The target is an ANR family transcriptional regulator from Sphingomonas, possibly a single domain of it: MSTTVLFYQDRARQAHADAASATLDNVRDRWLRAAKAWDEMAVRAEKTEQRRSVNEEAKLSVSMMAI

The starting binder is a nanobody, numbered sequentially along its chain: DVQLVESGGGLVQAGGSLRVSCAASGRTYRIVAMGWFRQAPGKEREFVAAIGWTGGSTYYADSVKGRFTISRDSAKNTVYLQMNSLKPEDTAVYYCAAGPPNYKDFPYNPDKYQYWGQGTQVTVSS

A model of the two together, with the target as the first chain:
């Protein structure tokens, strides 16, 4: 798992923790929205890393076949 | 997509002890609290215990205080419920639950938990 994905996941975890500690509803809602945004970034980054990994494996397979 | 898997249920005599566990997998960063609920036949699901993920705060139903202990292994995303001094009234299916919002004021409400395990049967014979 890349450092970028881990960073977004950690920010989502932190935002959830901040929401849990909030005493005012509007503050909690802001943290929950931030947590959702970080989660979406983590999901997108995971998909990008998965596509990159699949593409590199395909390129290596083709190169080995040509040799 | 969080998956919860319970284990450790079984048959035990009254006064005995049993430990159930719940392993979380997938996007575990979405979890801020985990808890245990139980459901006896013909009854509604009731709160047993919960633990906060970051601060480690624990919550117990009055009926289990002093007998049950909830704990977690942060390295493995696993929650344990140690059940001591078991009574026939503790017989139920025990469900693991996990959720993010409104944590401290409502650990007791099953509607606040987004992810659920399949349940594990605990049977206490007299």
């Amino acid at each position: 798992m890349s450092t970028t994905v881990l960073f977004y996941q950690d920010r989502a975890r932190q935002a959830h923790a901040d929401a849990a500690s909030a005493t005012l509803d509007n503050v909690r809602d802001r943290w929950l929205r931030a947590a959702k945004a970080w989660d979406e970034m983590a999901v997108r980054a995971e998909k990008t890393e998965q596509r990159r990994s699949v593409n590199e494996e395909a390129k290596l397979s083709v190169s080995m076949m040509a040799i | 997509d969080v998956q919860l898997v319970e284990s450790g249920g079984g048959l035990v005599q009254a006064g005995g002890s049993l430990r159930v566990s719940c392993a979380a997998s997938g996007r575990t960063y979405r979890i801020v609290a985990m808890g245990w609920f139980r459901q006896a036949p013909g009854k509604e699901r009731e709160f047993v215990a919960a633990i906060g993920w970051t601060g480690g705060s624990t919550y117990y139903a009055d009926s289990v205080k002093g007998r049950f202990t909830i704990s977690r292994d942060s390295a493995k995303n696993t929650v344990y419920l140690q059940m001591n001094s078991l009574k026939p009234e503790d017989t139920a299916v025990y469900y693991c639950a996990a959720g993010p919002p409104n944590y401290k004021d409502f650990p007791y409400n099953p509607d606040k938990y987004q992810y659920w395990g399949q349940g594990t049967q605990v049977t206490v014979s007299s």

Every structure and outcome here, and so every judgment about binding, rests on computation rather than experiment.

What does Y103S, in the binder's CDR3, do to the starting design? The two rank about the same. The tyrosine only grazes target L32, and the serine makes no lasting contact, so the aromatic ring seems to contribute little. The starting design remains the parent, the best design so far, on which the next mutation is made.

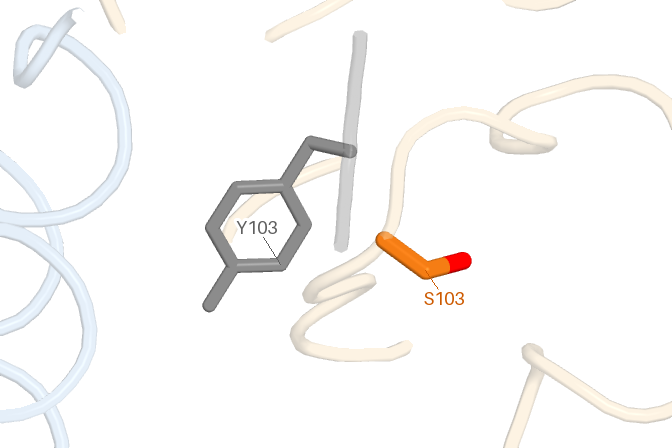
Y103S, with no target residue near enough to draw; close-ups show old side chains in gray, new ones in orange and target residues in blue. In every panel, a dashed line is a polar contact in that particular model; the text counts only contacts that most of the models share.

How does the neighboring mutation K104R fare? It is level with the parent by the score and is not kept. The lysine has no steady partner, while the arginine brushes target D25. The charges are complementary, but no salt bridge appears.

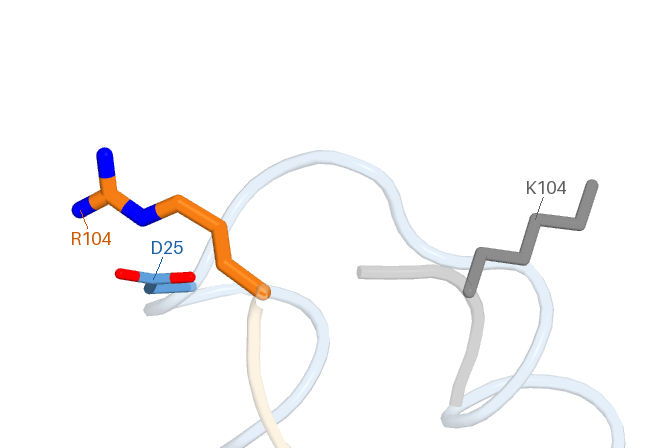
K104R beside target D25.

What happens when Y29L and R30N in CDR1 are combined with T54L in CDR2 and P100A in CDR3? The variant ranks worse and cannot be placed reliably on the target. In the parent, binder Y29 rests against target Q9, A12, R13 and D39 and hydrogen-bonds to D39, with which binder R30 forms a salt bridge. Leucine lacks the hydroxyl and asparagine the charge. These are likelier causes than the changes at 54 and 100, which have little or no contact, though none is tested separately.

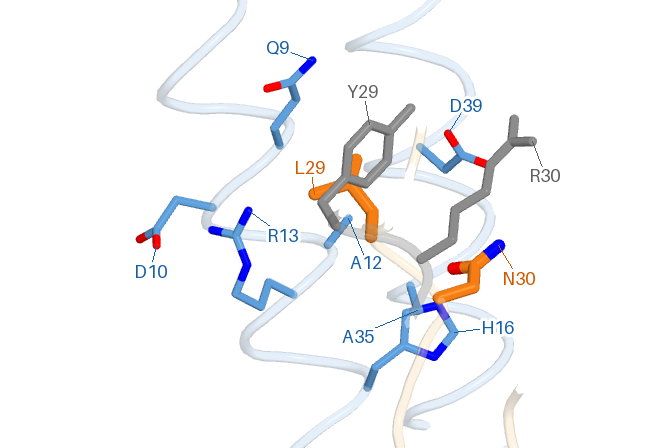
Y29L and R30N laid onto the parent's pose, near target Q9, A12, R13 and D39.

What about R27M, T54D, P101V and Y103N together? This set is inferior by the score, and its binding mode is uncertain. Methionine cannot reproduce the salt bridge from binder R27 in CDR1 to target E46. The other mutations alter the packing of binder P101 against target L32 and the light contacts of T54 and Y103 with target A17 and L32. The lost charge pair is a plausible cause, but any of the four could contribute.

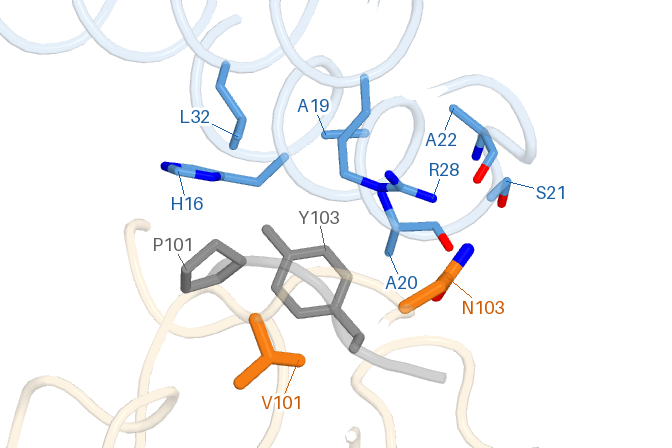
Y103N and P101V laid onto the parent's pose, near target A20, R28 and L32.

How do V32A in CDR1, G55T in CDR2, and P101V and Y103S in CDR3 compare with the parent? Together they rank far better, and all four are carried forward. Binder residue 101 changes partners: proline lies against target L32, whereas valine lies against A20, a small nonpolar side chain on a helix. Binder V32 presses on target H16, while the smaller alanine only skims H16 and A20. The new T55 lightly meets target S21, and S103 grazes target R28. The nanobody may be settling differently against the helix, but this round cannot credit any one mutation.

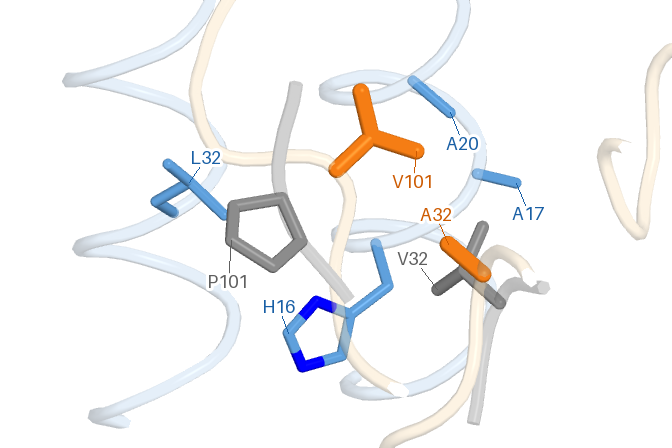
P101V and V32A with target H16, A17, A20 and L32.

In this new parent, what is the effect of V101N? It is far inferior by the score. Asparagine still sits against target A20, so the list of contacts does not explain the drop. Its polar amide is probably a poor match for an alanine methyl group, which offers no hydrogen bond in return for displaced water.

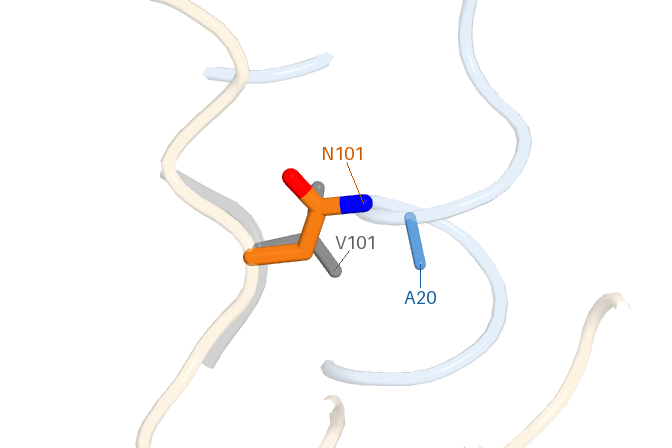
V101N against target A20.

And what of V101W at the same position? Tryptophan ranks far worse than valine, although it too contacts target A20. Nonpolar character alone appears insufficient, and the broad indole ring may fit this spot less well than a compact side chain. Valine stays.

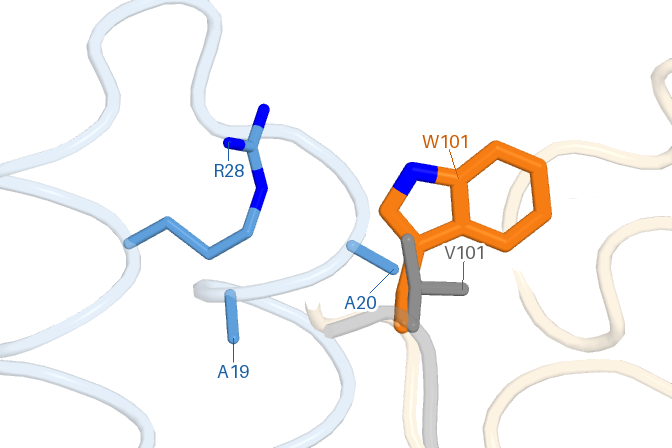
V101W with target A19, A20 and R28.

Where does T54P, in CDR2, leave the design? It is superior by the score and becomes the parent. Threonine and proline both lie against target A17, and binder R30 now packs against target D39 in addition to forming its salt bridge. Proline offers the alanine a nonpolar ring and restricts the backbone, which may steady the loop and help seat the neighboring CDR1.

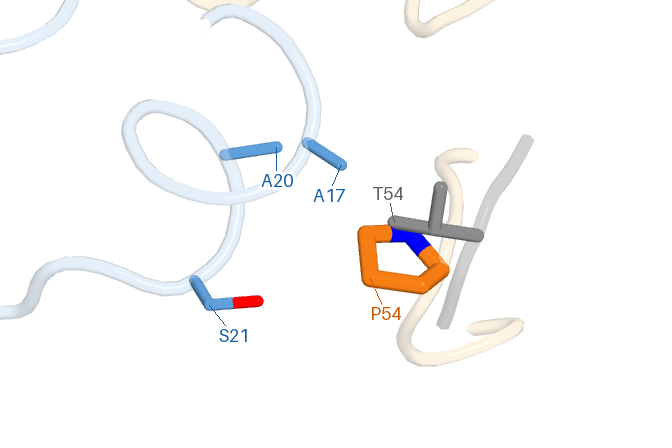
T54P with target A17, A20 and S21.

What follows from S103I in CDR3? The variant ranks far worse, with no dependable placement on the target. The parent's serine makes only glancing contact with target R28, too little to explain such a loss. A branched, nonpolar side chain may disturb the loop or sit badly beside the arginine. Size alone is a doubtful explanation, since tyrosine and serine are interchangeable in the starting design.

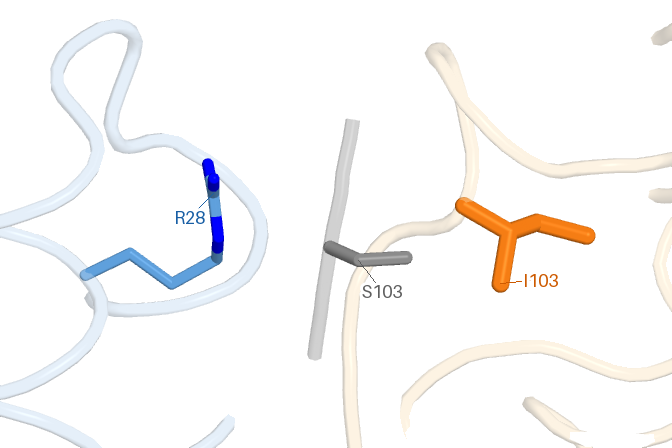
S103I laid onto the parent's pose, beside target R28.

How does the parent respond to Y29F, R30N, A32Y and V101R? The result is far inferior by the score, and the prediction settles on no clear complex. Phenylalanine keeps the ring at binder position 29 but lacks the hydroxyl, and asparagine lacks the charge at 30, so both polar links to target D39 are put at risk. Tyrosine adds bulk near target H16 and A20, and arginine brings a charge to the nonpolar contact with A20. Their separate effects are unknown.

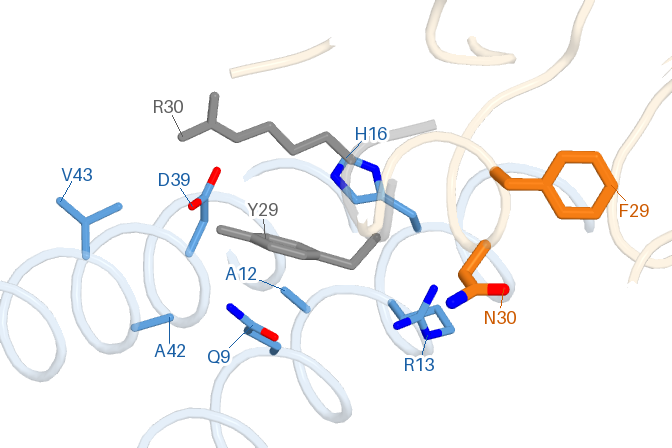
Y29F and R30N laid onto the parent's pose, near target Q9, R13, H16 and D39.

What does K104N change? The ranking stays about the same, so lysine is retained. In this parent, the lysine just reaches target T23, D25 and R28. Asparagine hydrogen-bonds to D25, R28 and the backbone of T23, which lies in a loop. Such bonds may do little more than replace those with water, which would explain why extra polar contacts bring no predicted gain.

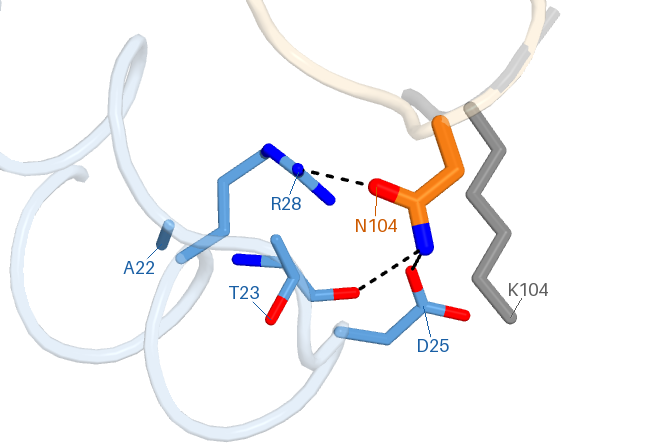
K104N with target T23, D25 and R28.

How do R27N, R30H, P100T and N102D perform as a group? They rank far worse, and the model cannot say with confidence where the binder sits. Both CDR1 arginines are replaced by shorter, largely uncharged residues, giving up the salt bridges to target E46 and D39. In the parent's CDR3, P100 skims target H16 and L32, and N102 skims target R28 and L32. The lost charges are the more obvious suspects, but a changed CDR3 shape could also matter.

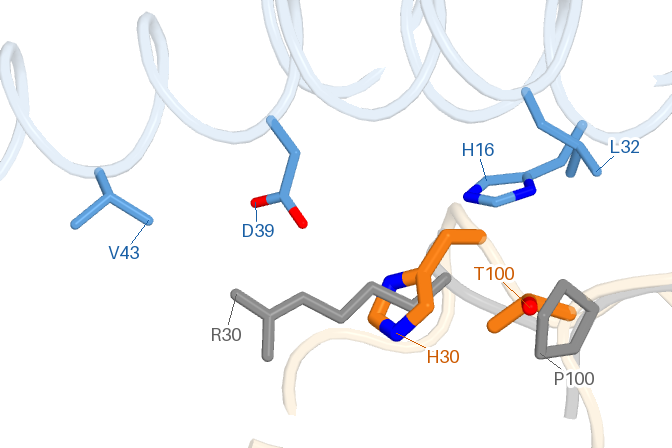
R30H and P100T laid onto the parent's pose, near target H16, L32, D39 and V43.

What comes of Y29R, R30Y, P100Y and V101E? By the score, the variant is far inferior, and no trustworthy pose emerges. CDR1 still has a tyrosine and an arginine, but in exchanged places, which could bring a positive charge near target R13 and remove the one paired with D39. In CDR3, a large ring replaces the lightly engaged proline, and an acid replaces the valine facing target A20. No single mutation can be blamed.

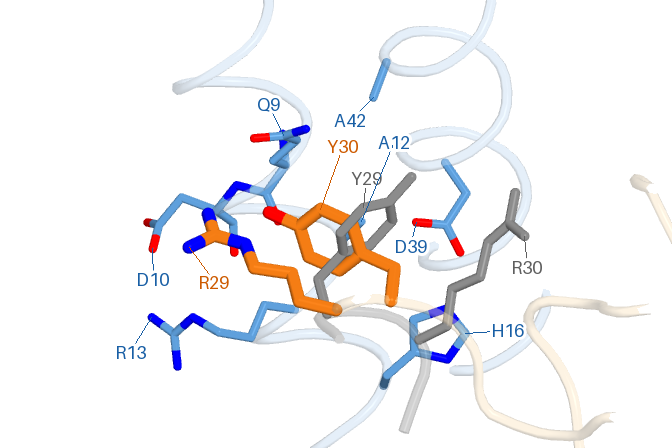
Y29R and R30Y with target Q9, R13, H16 and D39.

What does R27Y do on its own? It ranks far worse. The salt bridge to target E46 becomes a hydrogen bond, and the changes spread. Binder Y29 and R30 now press on target H16, and binder A32 on target A20, while Y29 loses its packing against Q9 and D39, and P54 its packing against A17. The arginine's charge and reach therefore seem to help position the whole interface.

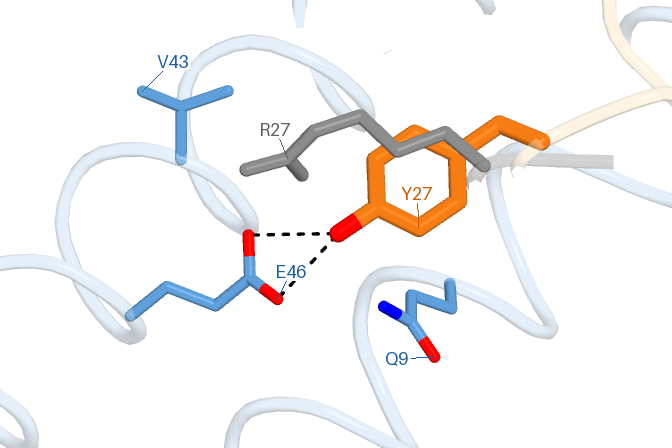
R27Y with target Q9, V43 and E46.

How does P54Y compare? Tyrosine is far inferior to proline by the score. It keeps the contact with target A17 and adds one with H16, so touching more of the target does not ensure better predicted binding. The large ring may force an awkward fit, and the loop also loses proline's rigidity.

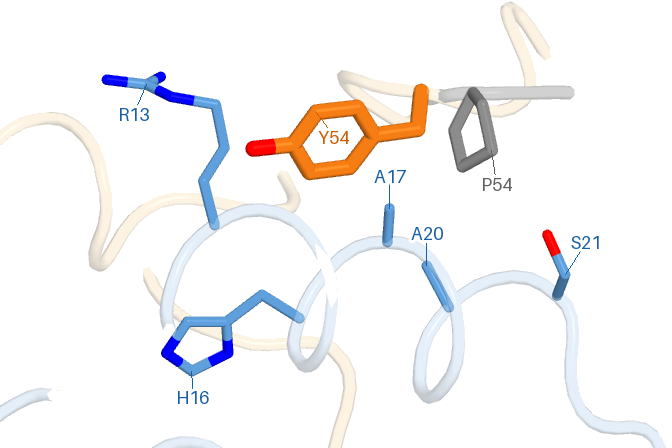
P54Y with target R13, H16, A17, A20 and S21.

What happens with V101P, which restores the starting residue? The design ranks far worse, even though proline also lies against target A20. This isolates one of the four mutations adopted together and shows that valine matters in the present parent. Since asparagine, tryptophan and proline all reach A20 and all fall short, the position probably needs valine's compact, branched, nonpolar shape, and perhaps a backbone less constrained than proline's.

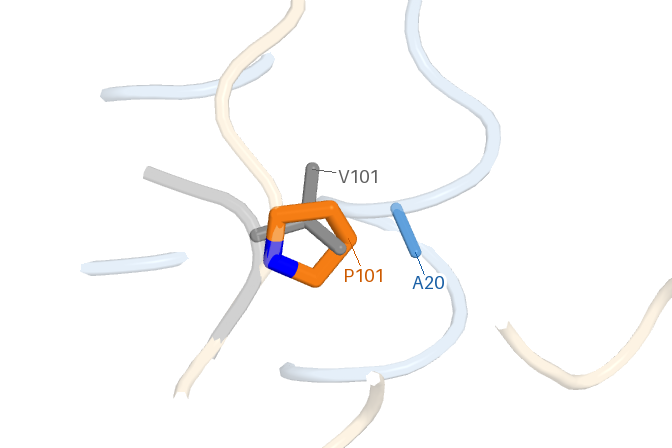
V101P against target A20.

What is the outcome of T28I, Y29F, R30S and N102D? The combination is far inferior by the score and has no well-defined position on the target. Binder T28 has no steady contact in the parent, and N102 only faint ones with target R28 and L32. Y29F and R30S remove the hydroxyl and the charge that engage target D39, a likely but unproven source of the loss.

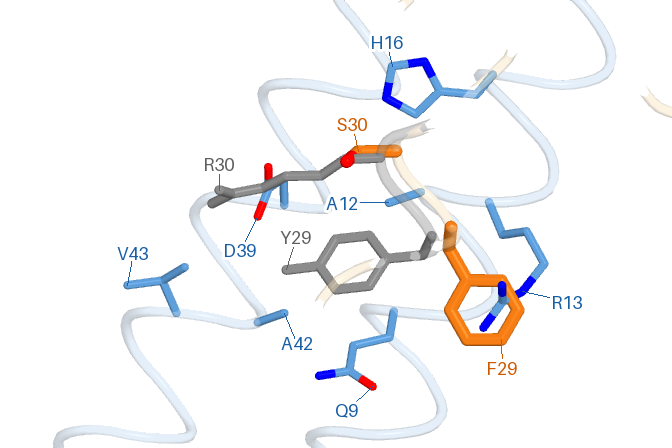
Y29F and R30S laid onto the parent's pose, near target Q9, R13, H16 and D39.

What does R30D do by itself? It ranks far worse, leaving the binder without a reliable pose. The parent's arginine packs against target D39 and pairs with its charge, whereas aspartate is shorter and would be expected to repel it. This supports the importance of R30, although reversing a charge is a harsher test than removing it.

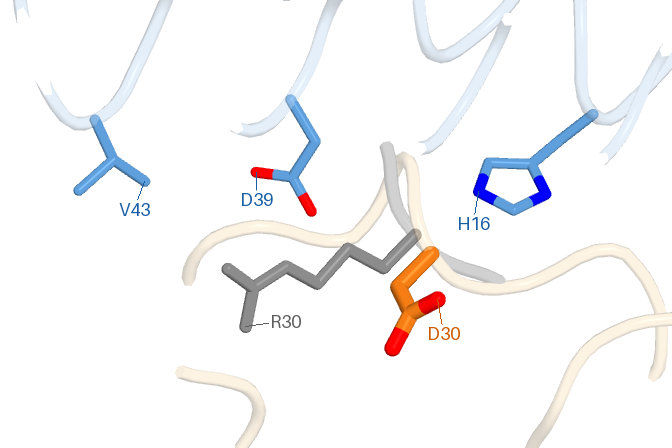
R30D laid onto the parent's pose, near target H16, D39 and V43.

The best design overall carries V32A, T54P, G55T, P101V and Y103S. It ranks far better than the start, and its interface is predicted with confidence.

Its sequence is: DVQLVESGGGLVQAGGSLRVSCAASGRTYRIAAMGWFRQAPGKEREFVAAIGWPTGSTYYADSVKGRFTISRDSAKNTVYLQMNSLKPEDTAVYYCAAGPVNSKDFPYNPDKYQYWGQGTQVTVSS

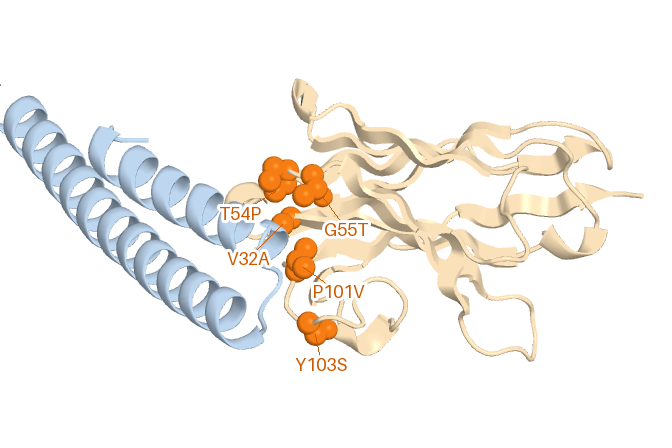
The final complex, with the target in pale blue, the binder in pale orange and the side chains that differ from the start as orange spheres.

For this helical target, the predictions favor a binder that pairs with two acidic residues and fits compact nonpolar side chains against two alanines. In CDR1, that means arginines at 27 and 30 for target E46 and D39, with a tyrosine at 29 to cover Q9, A12 and R13 and hydrogen-bond to D39. The tyrosine's role is inferred from its contacts and from combined mutations only. Proline at binder position 54 suits target A17, and valine at 101 suits A20. Binder A32, T55 and S103 belong to the best design but have no demonstrated individual benefit, and position 104 tolerates lysine, arginine or asparagine in the parents tested.

The predictions disfavor replacing the CDR1 arginines, putting large aromatic rings at 54 or 101, using asparagine or proline at 101, and placing isoleucine at 103. They give no reward to added contacts as such, and appear to prefer side chains matched to the target in charge and shape.